User: A tryptophan sits in a long loop of my target, a bacterial flavin reductase family protein. How does this 65-residue minibinder meet it?

Target: MSDAALIDARLFRSTMGRFATGVTVVTVSHDDGYPHAITVNAFLSVSLDPPLVLVSINNRSRMNTHLHLGKRYGINVLAASQEEHSRHFGGRPVEGLEVNWLPRLDTDAPLLDGCVAHIVARVVDIHPAGDHTLYALLRWEI

Starting binder: MREFPNLEALYAWLRKYVFFTQPVRPVNKGADYRQYLATVRDKRTGEIRRFLITVFPDRVLLNEL

Predicted complex (target, then binder):
């Protein structure tokens, strides 16, 4: 990568960092697997009718192998007090962090305890976008 | 073994005493029931405990494993 290209990427990240966003954690479990979770700040409300949201997932993330058409996922809007969860699921594991889960019947879409909001949503469209993949999700429940 | 009218009642009661350290996992099902494993940490002792939750149409059973 050239020096000019590196500087542009740093400027781009710095510029985007000035846009305040909430932080979410996207969660999923499979029949025999443990929960999978990733921090996502690229979350957007897209449509009211149908009720769509969008998440952008880095192509290097293992989460892409768990996000399939028709499958339900949890979207956990983190509380201000959950900064450690944001780091932990964002690839910087926090030693000793106790992760608590809401017990629920929809075991495919696990939800984190202590969040300010939850959305359960089903993947209805998948779109490549540079080094990320966009997932459009139809709200299943709140 | 305890009995609850529904899963919501079970969860509301159990959450007073434990942290759910993992999502509840489906482990078995039959014609008129489903079973789930709850792996939890006791809030008082810190001990890991495991419960089997059996869900019927009209009631829910909680058994510690």
């Amino acid at each position: 990568m050239s020096d000019a290209a590196l500087i542009d990427a740093r400027l781009f990240r710095s510029t985007m960092g000035r846009f305040a966003t909430g932080v979410t954690v996207v969660t999923v479990s499979h029949d025999d697997g443990y929960p999978h979770a990733i921090t996502v700040n690229a979350f957007l409300s897209v449509s009211l009718d149908p009720p769509l949201v969008l998440v952008s997932i880095n192509n290097r993330s293992r989460m892409n192998t768990h996000l399939h058409l028709g499958k339900r996922y949890g979207i956990n809007v983190l509380a201000a007090s959950q900064e450690e969860h944001s780091r932990h699921f964002g690839g910087r594991p926090v030693e000793g962090l106790e992760v608590n889960w809401l017990p629920r019947l929809d075991t495919d879409a696990p939800l984190l305890d202590g969040c300010v909001a939850h959305i359960v949503a089903r993947v209805v469209d998948i779109h490549p976008a540079g080094d990320h993949t966009l997932y459009a999700l139809l709200r299943w429940e709140i | 073994m305890r009995e609850f009218p529904n899963l919501e009642a079970l969860y509301a009661w159990l959450r007073k005493y434990v942290f759910f350290t993992q999502p509840v996992r489906p482990v078995n099902k039959g014609a008129d029931y489903r079973q789930y494993l709850a792996t939890v940490r006791d809030k008082r002792t810190g001990e890991i405990r495991r419960f089997l939750i059996t869900v019927f149409p009209d009631r829910v059973l909680l058994n510690e494993l």

Model: That tryptophan, target W101, forms a backbone-to-backbone hydrogen bond with binder F20, while other binder side chains rest against target P103 and L105 farther along the loop. All structures and shifts in binding here are predictions, not measurements. Each candidate is compared with the baseline, the best design so far.

User: Binder V24 rests against target P103. What does V24D do?

Model: The modelled interface deteriorates sharply, and no reliable binding pose emerges. A charged carboxylate is probably a poor substitute for valine beside a nonpolar proline ring.

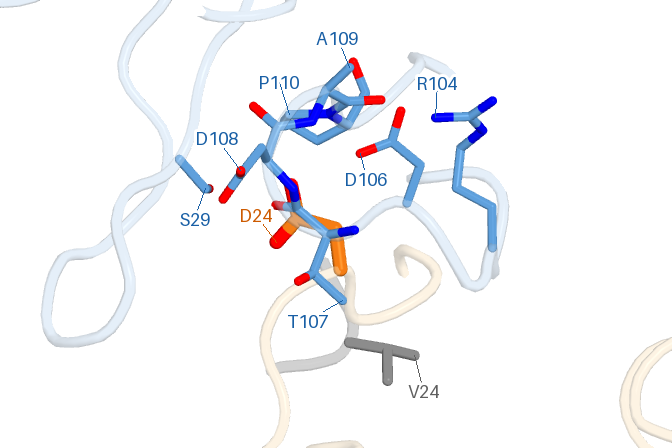
V24D is overlaid on the baseline pose, with the old side chain gray, the new one orange and target residues, including R104, T107 and P110, blue. Here and below, any dashes link polar atoms that lie close in one sampled model; the description keeps to bonds found in a majority of the models.

User: And F20Y? Besides its backbone bond, F20 lies against target W101 and P103.

Model: It causes a large deterioration, leaving the binder's placement uncertain. Tyrosine adds only a hydroxyl, which suggests this spot lacks either the room or a partner for a polar group.

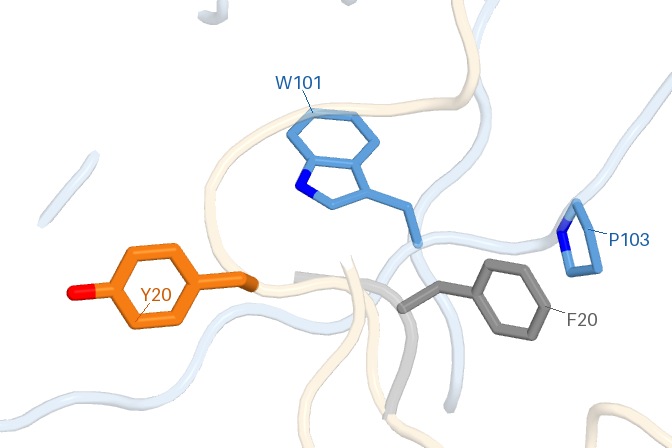
F20Y is superimposed on the baseline pose beside target W101 and P103.

User: Binder P23 nestles among target P35, W101 and P110. How does P23E fare?

Model: The modelled interface deteriorates, with no dependable pose to inspect. Those target rings plausibly suit a compact proline better than a flexible, charged glutamate.

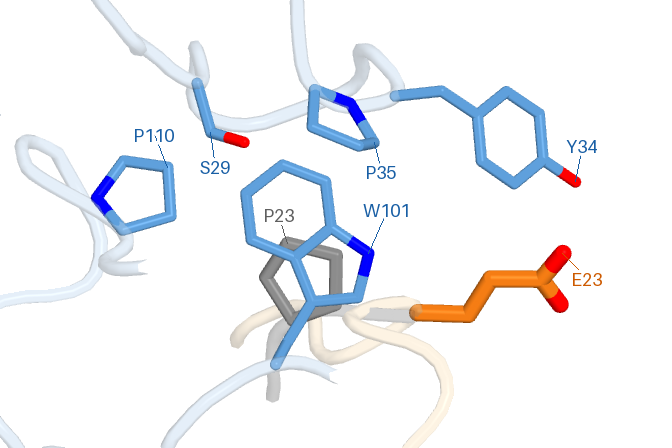
P23E is laid onto the baseline pose near target P35, W101 and P110.

User: In the binder's helix, Y11 touches target P103 and R104. What about Y11E?

Model: The modelled interface improves, and Y11E enters the baseline. Glutamate keeps the R104 contact and hydrogen-bonds to the backbone of target L105, which may explain the gain. Binder L14, F19 and P23 also pick up target P103, D113 and S29, respectively.

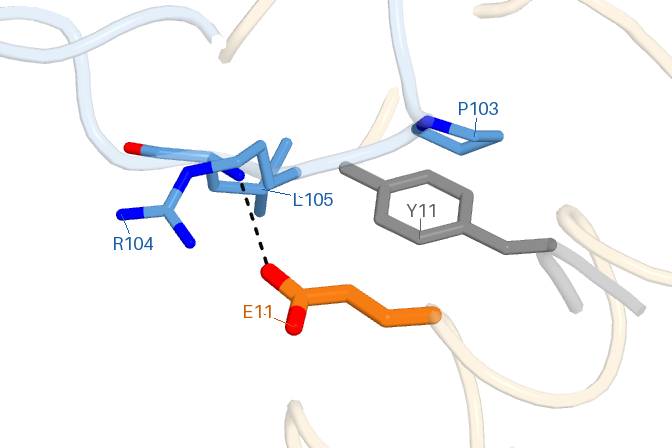
Y11E is shown with target P103, R104 and L105.

User: What if F20E replaces the ring that meets target W101 and P103?

Model: The modelled interface deteriorates severely, and the binder cannot be placed with confidence. Together with the tyrosine result, this points to a need for a nonpolar side chain here.

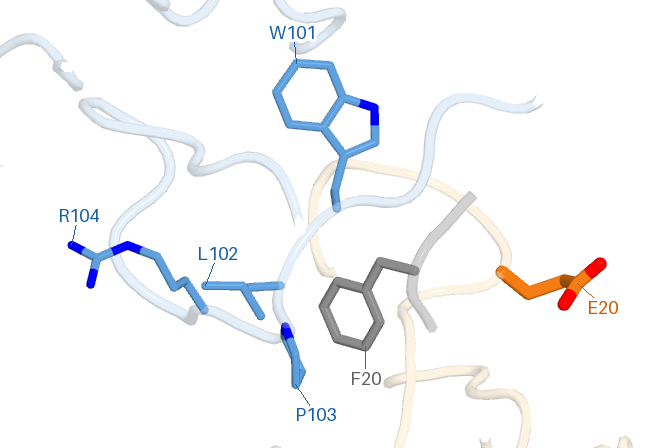
F20E appears beside target W101, L102, P103 and R104.

User: P23 now touches target S29 as well as P35, W101 and P110. What happens with P23V?

Model: A steep deterioration follows, with no trustworthy pose. Valine is nonpolar too, so proline's shape or its restraint on the binder loop probably matters.

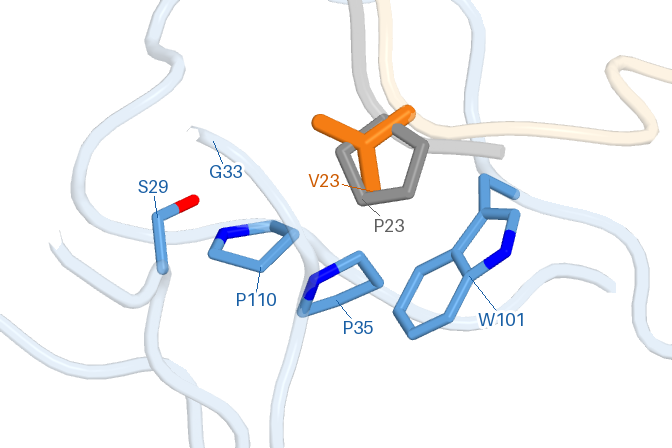
P23V is drawn with target S29, P35, W101 and P110.

User: And P23D, at that same cluster?

Model: Again the modelled interface deteriorates greatly, and the pose is unresolved. Aspartate likely combines two costs: a looser backbone and a charge among nonpolar rings.

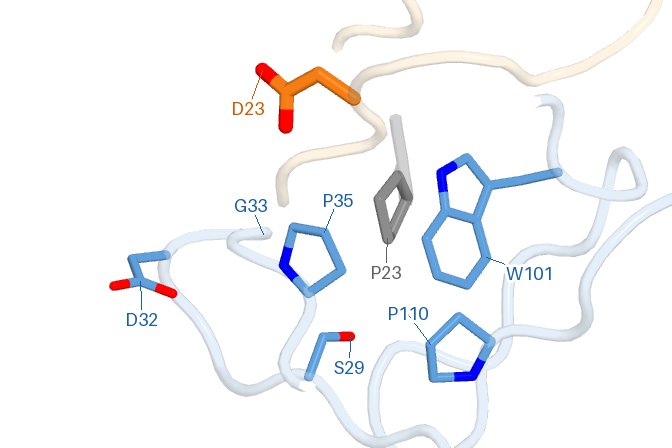
P23D is overlaid on the baseline pose near target P35, W101 and P110.

User: Binder F19, on a strand, contacts target N100 and D113. What does F19H change?

Model: The modelled interface holds about level, so the baseline keeps F19. Histidine retains only N100. Elsewhere, gains such as a salt bridge from binder R15 to target D113 may offset losses such as binder E11's hydrogen bond.

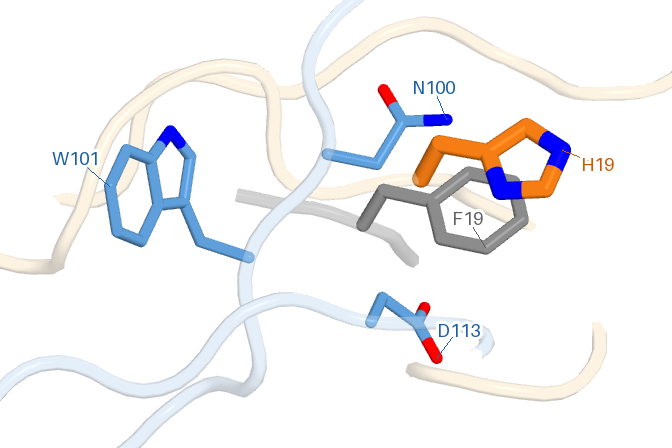
F19H is shown alongside target N100, W101 and D113.

User: In this baseline, V24 leans on target L105. How about V24Q?

Model: The modelled interface deteriorates heavily, without a credible pose. Both glutamine and aspartate do poorly, suggesting that this loop position suits something small and nonpolar.

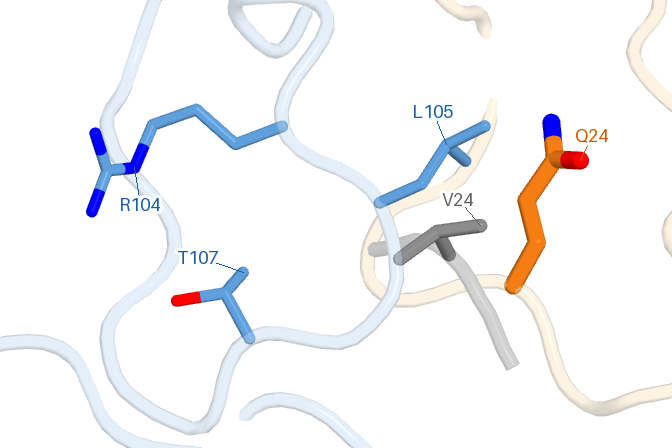
V24Q appears with target R104, L105 and T107.

User: Binder Q22 only grazes target W101. What comes of Q22P?

Model: The deterioration is large, and no clear pose is predicted. So faint a contact hardly explains that; proline may force an unsuitable bend in the binder loop.

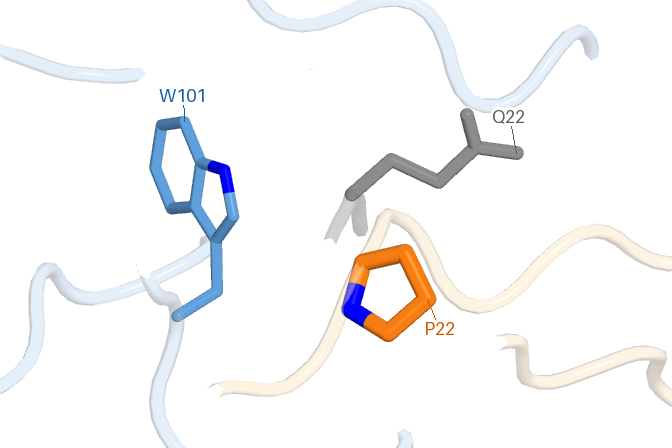
Q22P is superimposed on the baseline pose next to target W101.

User: E11 touches target R104 and bonds to the L105 backbone. What does E11D do?

Model: The modelled interface deteriorates. Aspartate contacts target P103 instead, apparently too short to reach the backbone. Other contacts rearrange, including a regained salt bridge between binder R15 and target D113, but E11 stays.

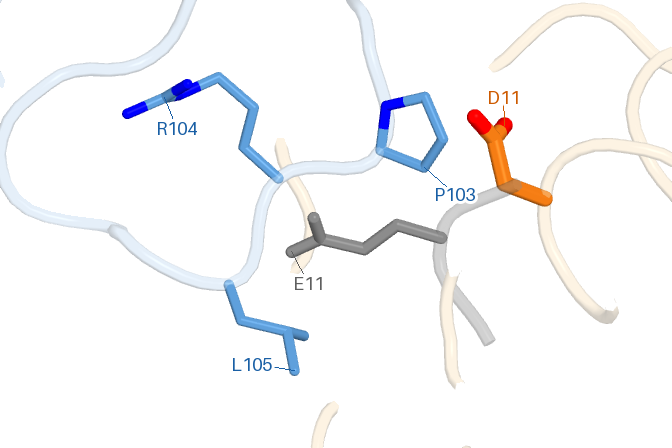
E11D is drawn beside target P103, R104 and L105.

User: Binder R25 lies against target D32 and G33. How does R25K compare?

Model: With lysine, the modelled interface deteriorates. It holds no lasting target contact, and binder P23 and P26 lose target S29 and D31, respectively. Positive charge alone seems insufficient.

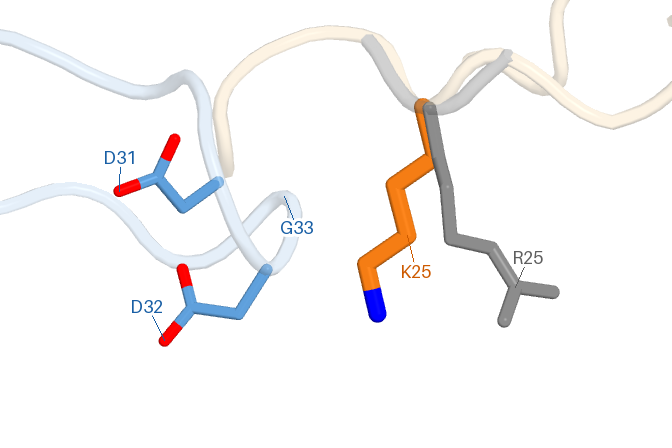
R25K is shown near target D31, D32 and G33.

User: And R25T, replacing that same arginine?

Model: This candidate's modelled interface deteriorates too. Threonine finds no stable partner, and binder P23 again loses target S29. Arginine's reach and broad, flat tip may be what both replacements lack.

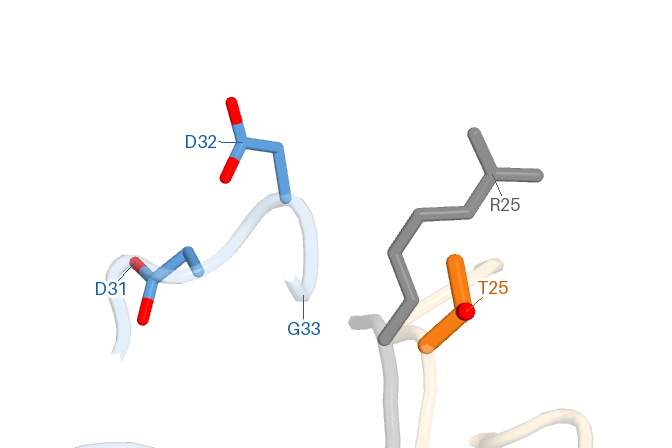
R25T appears near target D31, D32 and G33.

User: What about E11F, given glutamate's contacts with target R104 and the L105 backbone?

Model: The modelled interface improves, making this candidate the baseline. Phenylalanine gives up the hydrogen bond and covers target P103 and R104. Binder R15 regains its salt bridge and V24 its P103 contact, while binder L14, F19 and F20 stop packing against target P103, D113 and W101, respectively. A plain ring probably suits this surface better than either glutamate or hydroxyl-bearing tyrosine.

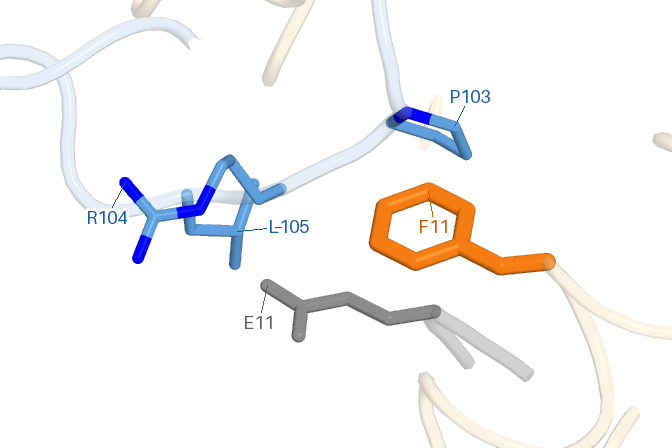
E11F is shown with target P103, R104 and L105.

User: P23 still sits among target P35, W101 and P110. What happens with P23Y?

Model: The modelled interface deteriorates, so proline remains. Tyrosine keeps P110 but trades P35 and W101 for target R104 and D106, and binder P26 loses target T107. The larger ring seems unable to fit where proline does.

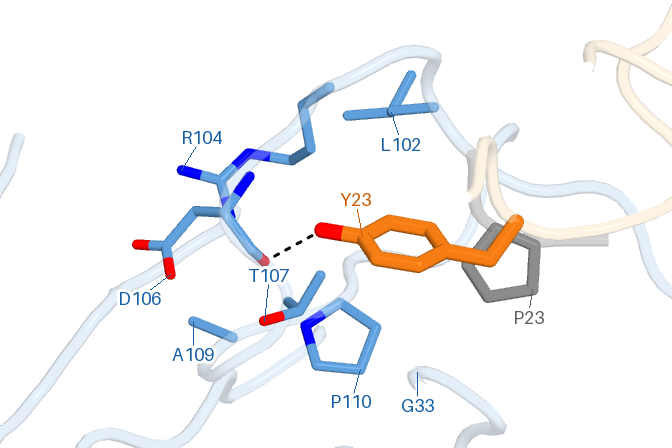
P23Y is drawn with target R104, D106, T107 and P110.

User: L7, in the binder's helix, touches target L105. What does L7I do?

Model: It improves the modelled interface and joins the baseline. Isoleucine touches the same leucine, so the contacts do not explain the gain; its different branching may fit more snugly.

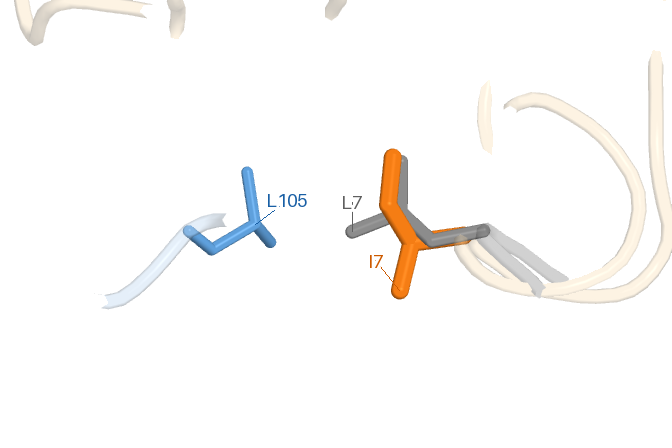
L7I appears beside target L105.

User: Which candidate is best overall?

Model: The one carrying L7I+Y11F relative to the start. Its modelled interface is greatly improved and confidently predicted.

Its sequence: MREFPNIEALFAWLRKYVFFTQPVRPVNKGADYRQYLATVRDKRTGEIRRFLITVFPDRVLLNEL

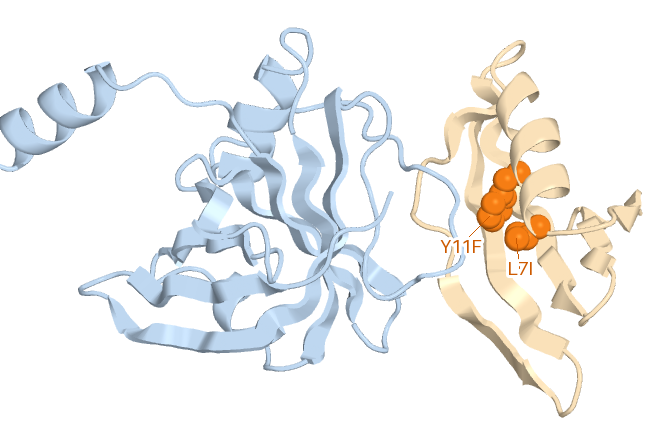
The whole complex shows the target in pale blue and the binder in pale orange, with the changed side chains I7 and F11 as orange spheres.

User: What does this target want from a binder?

Model: The predictions favor close nonpolar cover for the target loop from W101 to L105. On the binder's helix, that means isoleucine at 7 against target L105 and phenylalanine at 11 across target P103, R104 and L105. Binder F20 supplies the backbone bond to W101 and, with V24, also covers P103. Binder position 23 favors proline among target P35, W101 and P110, and position 25 favors arginine, which reaches target G33. Position 19 accepts phenylalanine or histidine.

Around this core, binder R15 and R41 form salt bridges with target D113 and E98, respectively, and binder P26 and Y36 meet target T107, though no change tests their importance.

The predictions argue against polar or charged groups at binder positions 20 and 24, aspartate at 11, proline at 22, and replacing P23 or R25. Even changes as conservative as F20Y and R25K are expected to weaken binding.